# Designing a minibinder against a Corynebacterium DUF4878 protein

How does a small helical protein grip a surface where greasy side chains lie among acids and other polar groups? Covering the hydrocarbon pays, but burying a polar group without a partner costs. That was the problem posed by this largely helical site on a DUF4878 domain-containing protein from Corynebacterium.

Target sequence: MRKSLTLGGVLLATSLAITGCGSSGGSEKALKNAADEQLEVHTSLLEAAQQHQSGDSKKAEESAHDWVDQANEFQTDYLCKGQRNTVSPDEVVATVQSMNPSDVPSEDELEELRDKKDDAVKDLEESESSSDDEAYVTSDNEEFADYFNTSEIQLKKEDGDWKVCDSSFQLF

Starting binder, 71 residues: SLEEFLEELVDDEPDEFIRRVIRFLLYILRIMLFFARIFKKKNGDEGKRKVIRKFRKLFRRVLRNVKRKRQ

Modelled complex:
């Protein structure tokens, strides 16, 4: 018998077979990444509104179309199928064309919001009821509940990828 | 609540495009309320009231402009 097989091979193979538990870290990372991209989706919309207000209506329309693509891609990449809703550019353009500068948060407010997001996703943990393909993620940080307006967030695996199944991430 | 009111408006609106506009405005309201909630340590209930006031102005402005263009 080869000596590496006795010490490492069987245990490593058993650990790899059990590292379906590694998917527990996968759900926490997926939630963090979803939160990062959700905030980016929100801020990209505000940029489209700012371009219209600066008198570049054609650029604002182009940015609204780009936002729609980004928002729909966010939903397919990060959200459970039951949490998705399609959006088209026409209603987005109509809304952006009617926004005022006072409707858009300042850069300082956006920076503070990014800091709040970082605090909200710090020290994530899976609850005891989690499994290989369904997870309930929470945090001891008060900022989690403040930011998401809930004490835990459900994720499920769809086609091998962790997706967020919670209304706090739903755009529409 | 304002959100419930807008959801009823969506259900009752016969024009599909106007329904989509109201649904998108509901998303904007949720973002604005989300910002107000995050900053409530600074603003409290006054911040929420300012958001609702701003949103009502935006809502009227969008619907007026959309209806005018569809003539």
């Amino acid at each position: 018998m080869r000596k590496s097989l006795t010490l490492g091979g069987v245990l490593l193979a058993t650990s790899l077979a059990i590292t379906g538990c590694g998917s527990s870290g996968g759900s926490e990372k997926a939630l963090k990444n979803a939160a990062d991209e959700q905030l980016e989706v929100h801020t990209s919309l505000l940029e489209a509104a700012q371009q219209h207000q600066s008198g570049d209506s054609k650029k604002a329309e182009e940015s609204a179309h780009d936002w729609v693509d980004q928002a729909n891609e966010f939903q397919t990449d990060y959200l459970c199928k039951g949490q998705r809703n399609t959006v088209s550019p026409d209603e987005v353009v109509a809304t952006v064309q009617s926004m005022n500068p006072s409707d858009v948060p300042s850069e300082d407010e956006l920076e503070e919001l990014r800091d709040k997001k970082d605090d909200a996703v710090k020290d994530l943990e899976e609850s005891e009821s989690s499994s290989d393909d369904e997870a309930y993620v929470t945090s001891d940080n008060e900022e989690f509940a403040d930011y998401f307006n809930t004490s835990e967030i459900q994720l499920k695996k769809e086609d091998g990828d962790w997706k967020v199944c919670d209304s706090s991430f739903q755009l529409f | 609540s304002l959100e419930e009111f807008l959801e009823e408006l969506v259900d009752d609106e016969p024009d599909e495009f106007i329904r989509r506009v109201i649904r998108f405005l509901l998303y904007i309201l949720r973002i604005m309320l989300f910002f107000a909630r995050i900053f409530k340590k600074k603003n409290g209930d006054e911040g929420k009231r300012k958001v609702i006031r701003k949103f009502r102005k935006l809502f009227r402005r969008v619907l007026r402009n959309v209806k005018r263009k569809r003539q």

Nothing here was measured: the structures were predicted, and each change was judged by a model's assessment of the interface.

The starting binder laid helix 2 along the target, with helix 3 alongside it near target T95 to M99. Each mutant was built on the current lead, initially this starting design, and compared with it. Mutations always refer to the binder.

## R30K/R37L/L58Y

Binder R30 grazed target F172, R37 hydrogen-bonded to the backbone of target D146 and Y147, and L58 rested on target S98 and M99. Computed binding went down.

Y58 added a hydrogen bond to the backbone of target T95, but neither K30 nor L37 kept a lasting contact. Leucine's side chain cannot donate hydrogen bonds, so losing the arginine's backbone grip may have outweighed the gain.

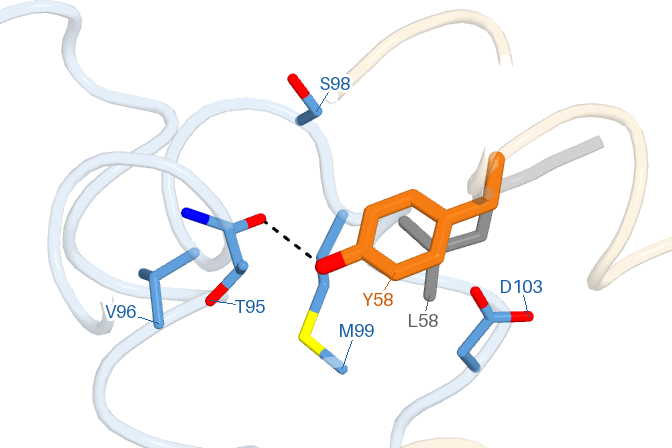
Binder mutation L58Y near target T95, S98 and M99, with the old side chain gray, the new one orange and target residues blue. Throughout, dashed lines are the polar contacts of just the one model drawn; the discussion ignores those that don't recur across predictions.

## Y27L/R37L/K54S

Binder Y27 hydrogen-bonded to target H42 and lay against L45, W67, L171 and F172. R37 held the target backbone, and K54 skimmed target S102 and D103. This mutant was predicted to bind far more weakly.

L27 only brushed target H42 and L171, and L37 again lost its hold. The steeper drop than in the previous R37L mutant suggested that Y27 mattered, since leucine has neither its broad ring nor its hydroxyl.

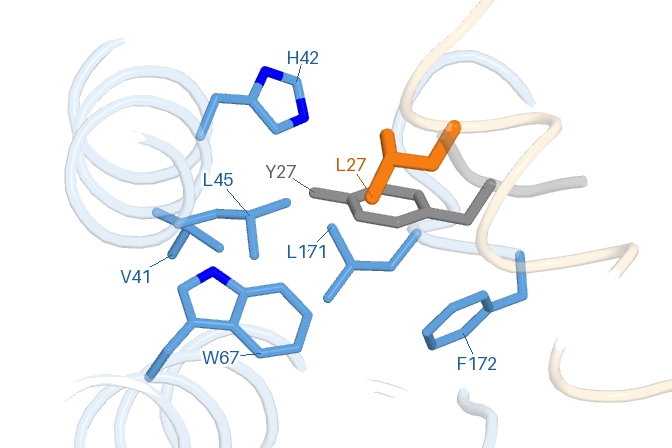
Binder mutation Y27L with target H42, L45, W67, L171 and F172.

## L25S/K54Y/K69E

Binder L25 and K54 made glancing contacts with target T95 and S102/D103, respectively, while K69 hydrogen-bonded to target Q97. The combination was predicted to be harmless but no improvement, and was not kept.

Y54 lay against target D103 and hydrogen-bonded to it, whereas E69 gave up the bond to Q97. Either these effects cancelled or neither mattered much.

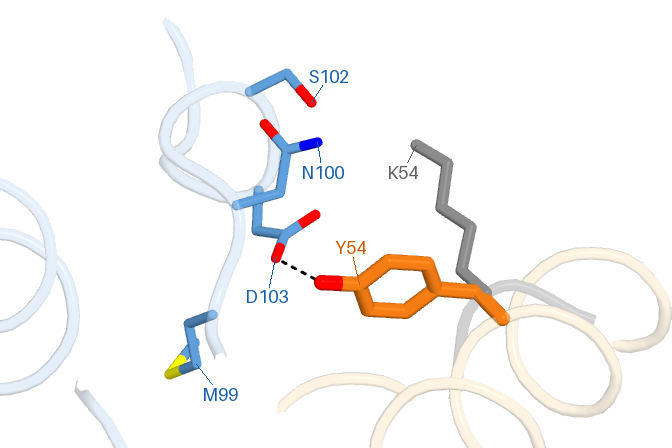
Binder mutation K54Y beside target M99, N100, S102 and D103.

## R23F/F24Y/I38K

Binder R23 brushed target F172. F24 nestled among target L45, W67, E91, V92, T95 and F172, and I38 met target L113, K116 and Y147. The mutations were predicted to be severely damaging.

The model could not place the binder reliably, so any explanation is conjecture. F24Y would push a hydroxyl into a largely greasy pocket, and I38K would set a positive charge beside target K116.

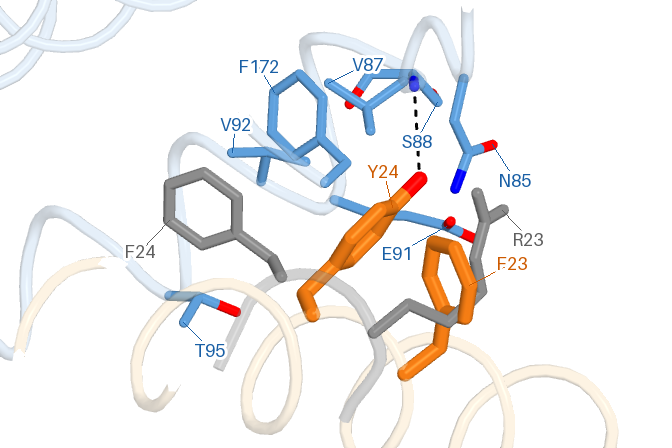
Binder mutations F24Y and R23F near target E91, V92, T95 and F172.

## F34A/K54L/V62H

Binder F34 leaned on target Y147, K54 lay loosely by target S102 and D103, and V62 sat against target T95. Computed binding fell sharply.

No trustworthy arrangement emerged. Histidine may have been too bulky against target T95, and alanine would shed the ring at 34, but the causes could not be separated.

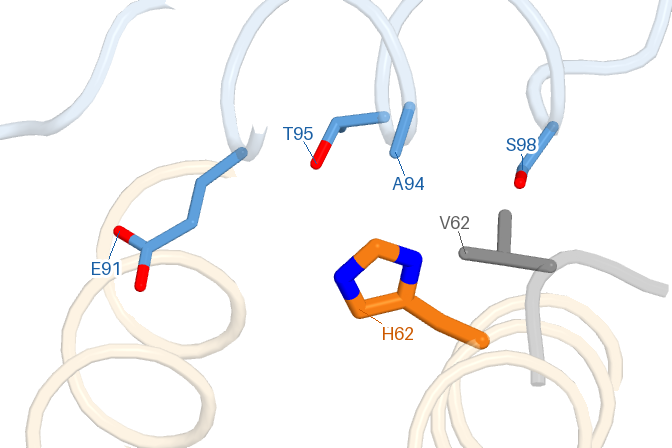
Binder mutation V62H with target E91, A94, T95 and S98.

## V21K/R23N/F34I

Binder V21 contacted target E91, R23 lightly touched target F172, and F34 met target Y147. This set was predicted to be very harmful.

The binding geometry was again uncertain, leaving no contacts to explain the loss. A lysine near target E91 looked attractive on paper, but that prospect did not rescue the mutant.

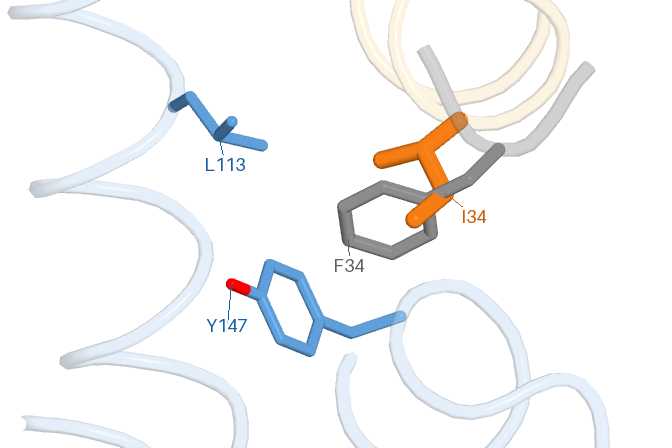
Binder mutation F34I beside target L113 and Y147.

## D11E/K50E/R60K

Binder D11 in helix 1 and K50 and R60 in helix 3 had no persistent partners on the target. Computed binding stayed about level, and the current lead was retained.

The replacements also stayed clear of the target, which probably explains why even a charge reversal passed unnoticed.

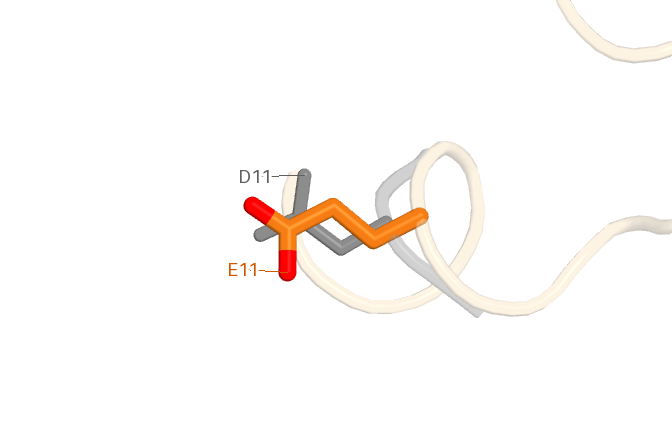
Binder mutation D11E, with no target residue near enough to be drawn.

## F24Y/L25K/L58F

Binder F24 filled the pocket by target L45 and W67, L25 grazed target T95, and L58 lay over target S98 and M99. The mutant was predicted to bind much more weakly.

Its placement was unreliable, as with the earlier F24Y mutant. That strengthened suspicion of the added hydroxyl without isolating it.

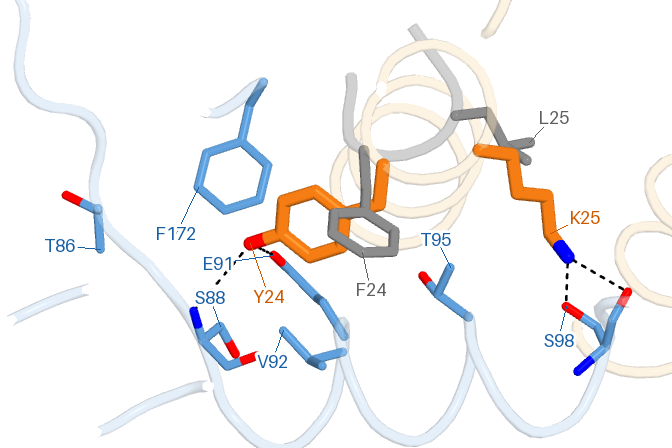
Binder mutations F24Y and L25K near target E91, V92, T95 and F172.

## L25K/R30L/K69E

Binder L25 and R30 sat at the fringes of target T95 and F172, respectively, and K69 bonded to target Q97. Together, the changes were predicted to be strongly damaging.

The model found no dependable docking. Because K69E had been tolerated in another combination, L25K and R30L were likelier culprits. Position 25 had accepted serine, so any trouble there probably came from lysine's length or charge.

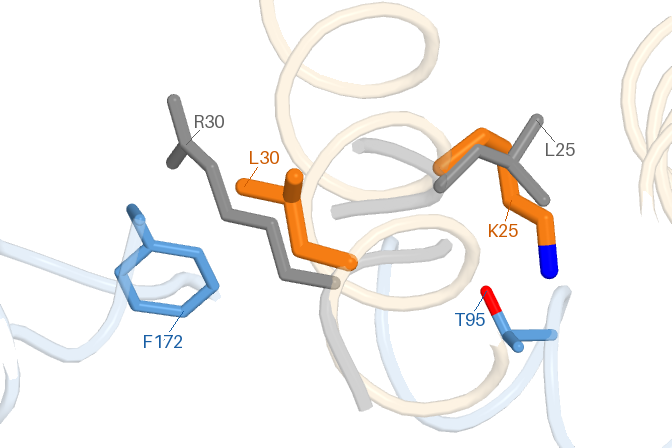
Binder mutations L25K and R30L with target T95 and F172.

## L25A/F39N/R61E

Binder L25 skimmed target T95, F39 covered target E109, E112 and L113, and R61 hydrogen-bonded to the backbone of target S98. Computed binding dropped.

N39 retained only target E109, E61 lost the backbone bond, and A25 had no regular partner. Uncovering target L113 and bringing another acid to an acidic surface could both have contributed.

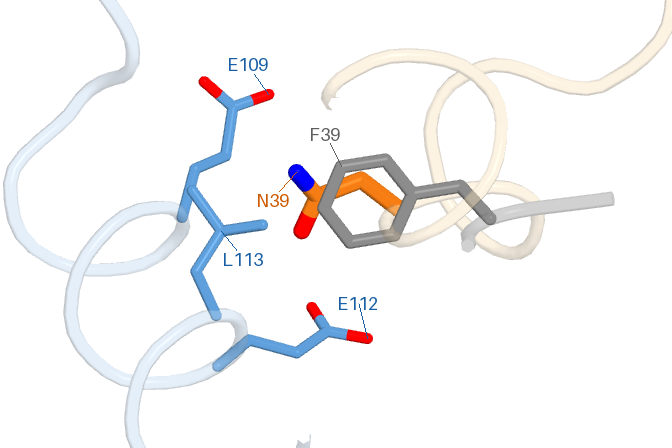
Binder mutation F39N beside target E109, E112 and L113.

## F35I/F39L/R56K

Binder F35 lay against target P105 and L113, F39 against target E109, E112 and L113, and R56 had no stable target contact. This mutant was predicted to bind more tightly and became the current lead.

I35 and L39 kept the same partners, and K56 remained off the interface, so the contacts alone did not explain the gain. Smaller aliphatic side chains may have fitted around target L113 more comfortably than the rings.

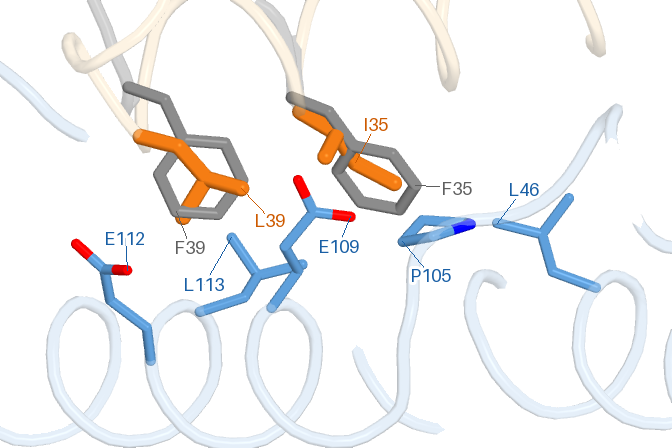
Binder mutations F39L and F35I with target P105, E109, E112 and L113.

## F24N/L39N/R61Y

In the new lead, binder F24 occupied its pocket and L39 covered target E109, E112 and L113. R61 bonded to the backbone of target S98 and formed a salt bridge with D103. The substitutions were predicted to be harmful.

N24 traded the pocket contacts for a hydrogen bond to target T95, and N39 kept only E109. Y61 rested on target S98 and N100 without arginine's polar links, while binder K54, N65 and K69 lost their hydrogen bonds. The new contacts apparently could not repay these losses.

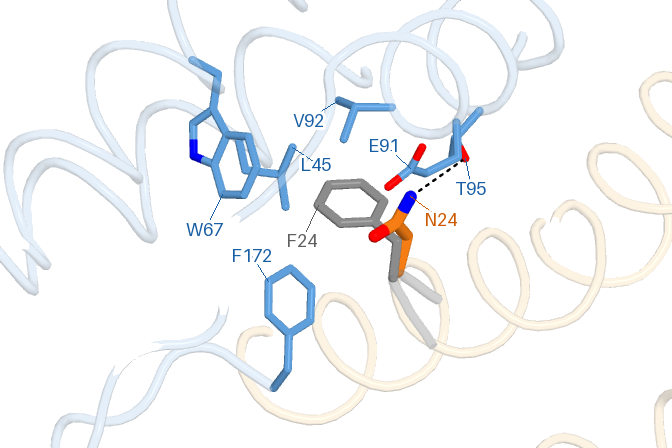
Binder mutation F24N among target L45, W67, V92, T95 and F172.

## F24R/K42R/L58F

Binder F24 reached target L45 and W67, loop residue K42 had no consistent partner, and L58 contacted target M99. Weaker binding was predicted.

R24 formed a salt bridge with target E91 but abandoned L45, W67 and T95. F58 added contact with target T95, and R42 stayed unengaged. The ion pair was probably a poor exchange for filling the pocket.

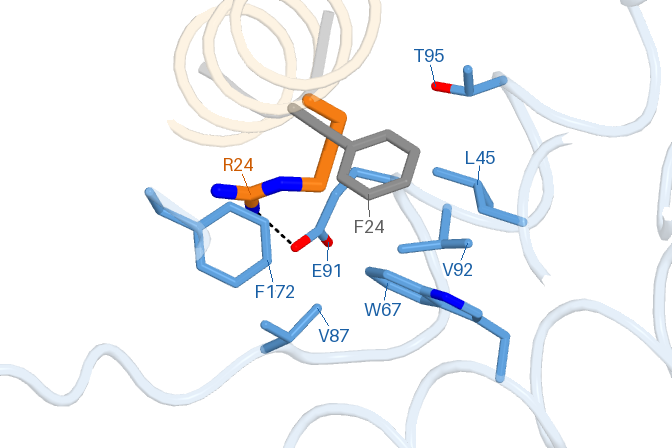
Binder mutation F24R with target L45, W67, E91, V92 and F172.

## F24M/Y27W/K41Y

Binder F24 and Y27 shared target W67 and F172, with Y27 also hydrogen-bonded to target H42. K41 brushed target E112. Computed binding declined.

M24 kept most of the pocket but missed target W67. W27 made broad contact yet lost the bond to target H42, and Y41 only grazed target E109. Hydrophobic bulk alone seemed insufficient, with ring shape and the tyrosine hydroxyl plausibly mattering too.

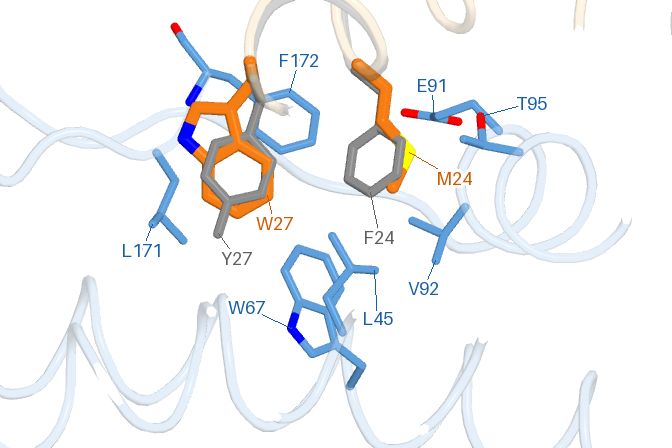
Binder mutations F24M and Y27W with target L45, W67, L171 and F172.

## I31L/F34Q/V62T

Binder I31 touched target H42, F34 lay on target Y147, and V62 met target T95 and S98. The combination was predicted to be advantageous and became the current lead.

L31 additionally reached target L46, while binder I28 shifted from target L45 to M99. T62 kept valine's partners, adding a hydroxyl that may suit these polar neighbors. Q34 only skimmed target H42 and Y147, so the ring was dispensable here, and its loss alone was unlikely to explain the earlier F34A and F34I results. No single mutation could be credited.

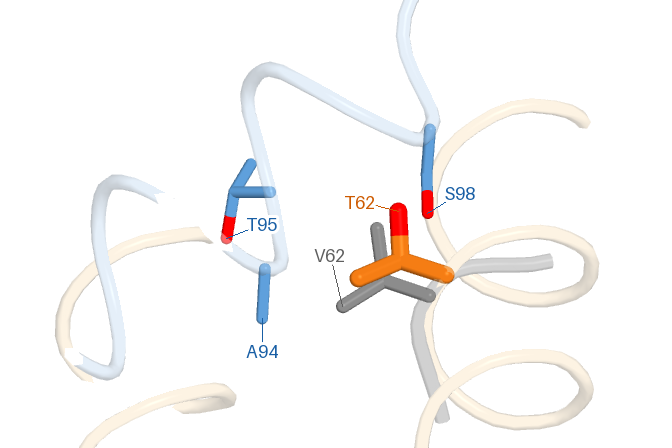
Binder mutation V62T beside target A94, T95 and S98.

## D11E/G44K/R70Q

Binder D11, G44 and R70 all lacked lasting contact with the target. The changes were predicted to be tolerated without benefit and were not carried forward.

The new side chains also stayed off the interface. Elsewhere, binder K40 gained a salt bridge to target E109 and L39 lost contact with target L113, with no evident net effect.

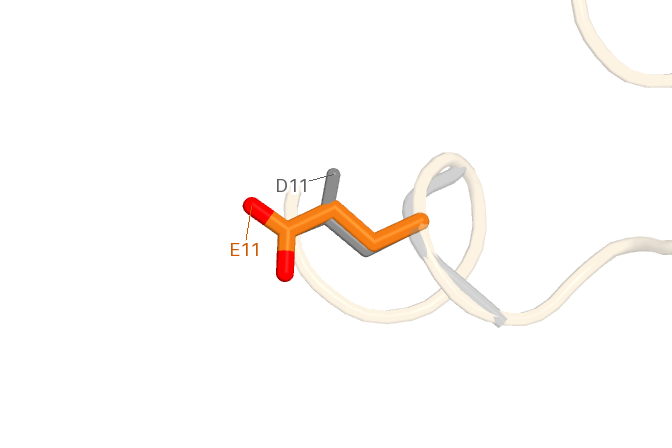
Binder mutation D11E, with no target residue close enough to appear.

## What this target wants from a binder

The best design combined F35I/F39L/R56K with I31L/F34Q/V62T. It had a confidently modelled interface and was predicted to bind far more tightly than the start.

Final binder: SLEEFLEELVDDEPDEFIRRVIRFLLYILRLMLQIARILKKKNGDEGKRKVIRKFKKLFRRTLRNVKRKRQ

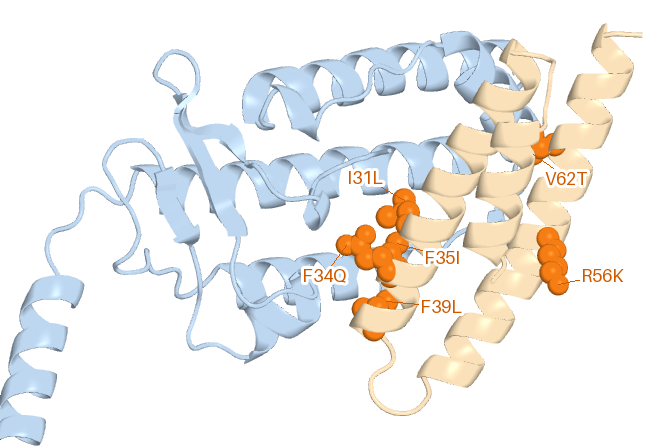
The final complex, with the target pale blue, the binder pale orange and side chains that differ from the start shown as orange spheres.

The predictions favored an aromatic pair on binder helix 2: phenylalanine at 24, in the pocket of target L45, W67, V92 and F172, and tyrosine at 27, hydrogen-bonded to target H42. Further along, they favored aliphatic side chains, with L31 against target L46 and I35, I38 and L39 around target L113. Polar support came from binder R37 at the backbone of target D146 and Y147, and R61 at target S98 and D103. Binder position 62 appeared to suit a small branched residue such as threonine.

Combinations that replaced binder F24, Y27, R37 or R61, or introduced lysine at 25 or asparagine at 39, were consistently disfavored, although none of these changes was tested alone. Overall, the predictions favored refining the hydrophobic fit and avoiding new polar bonds bought at its expense.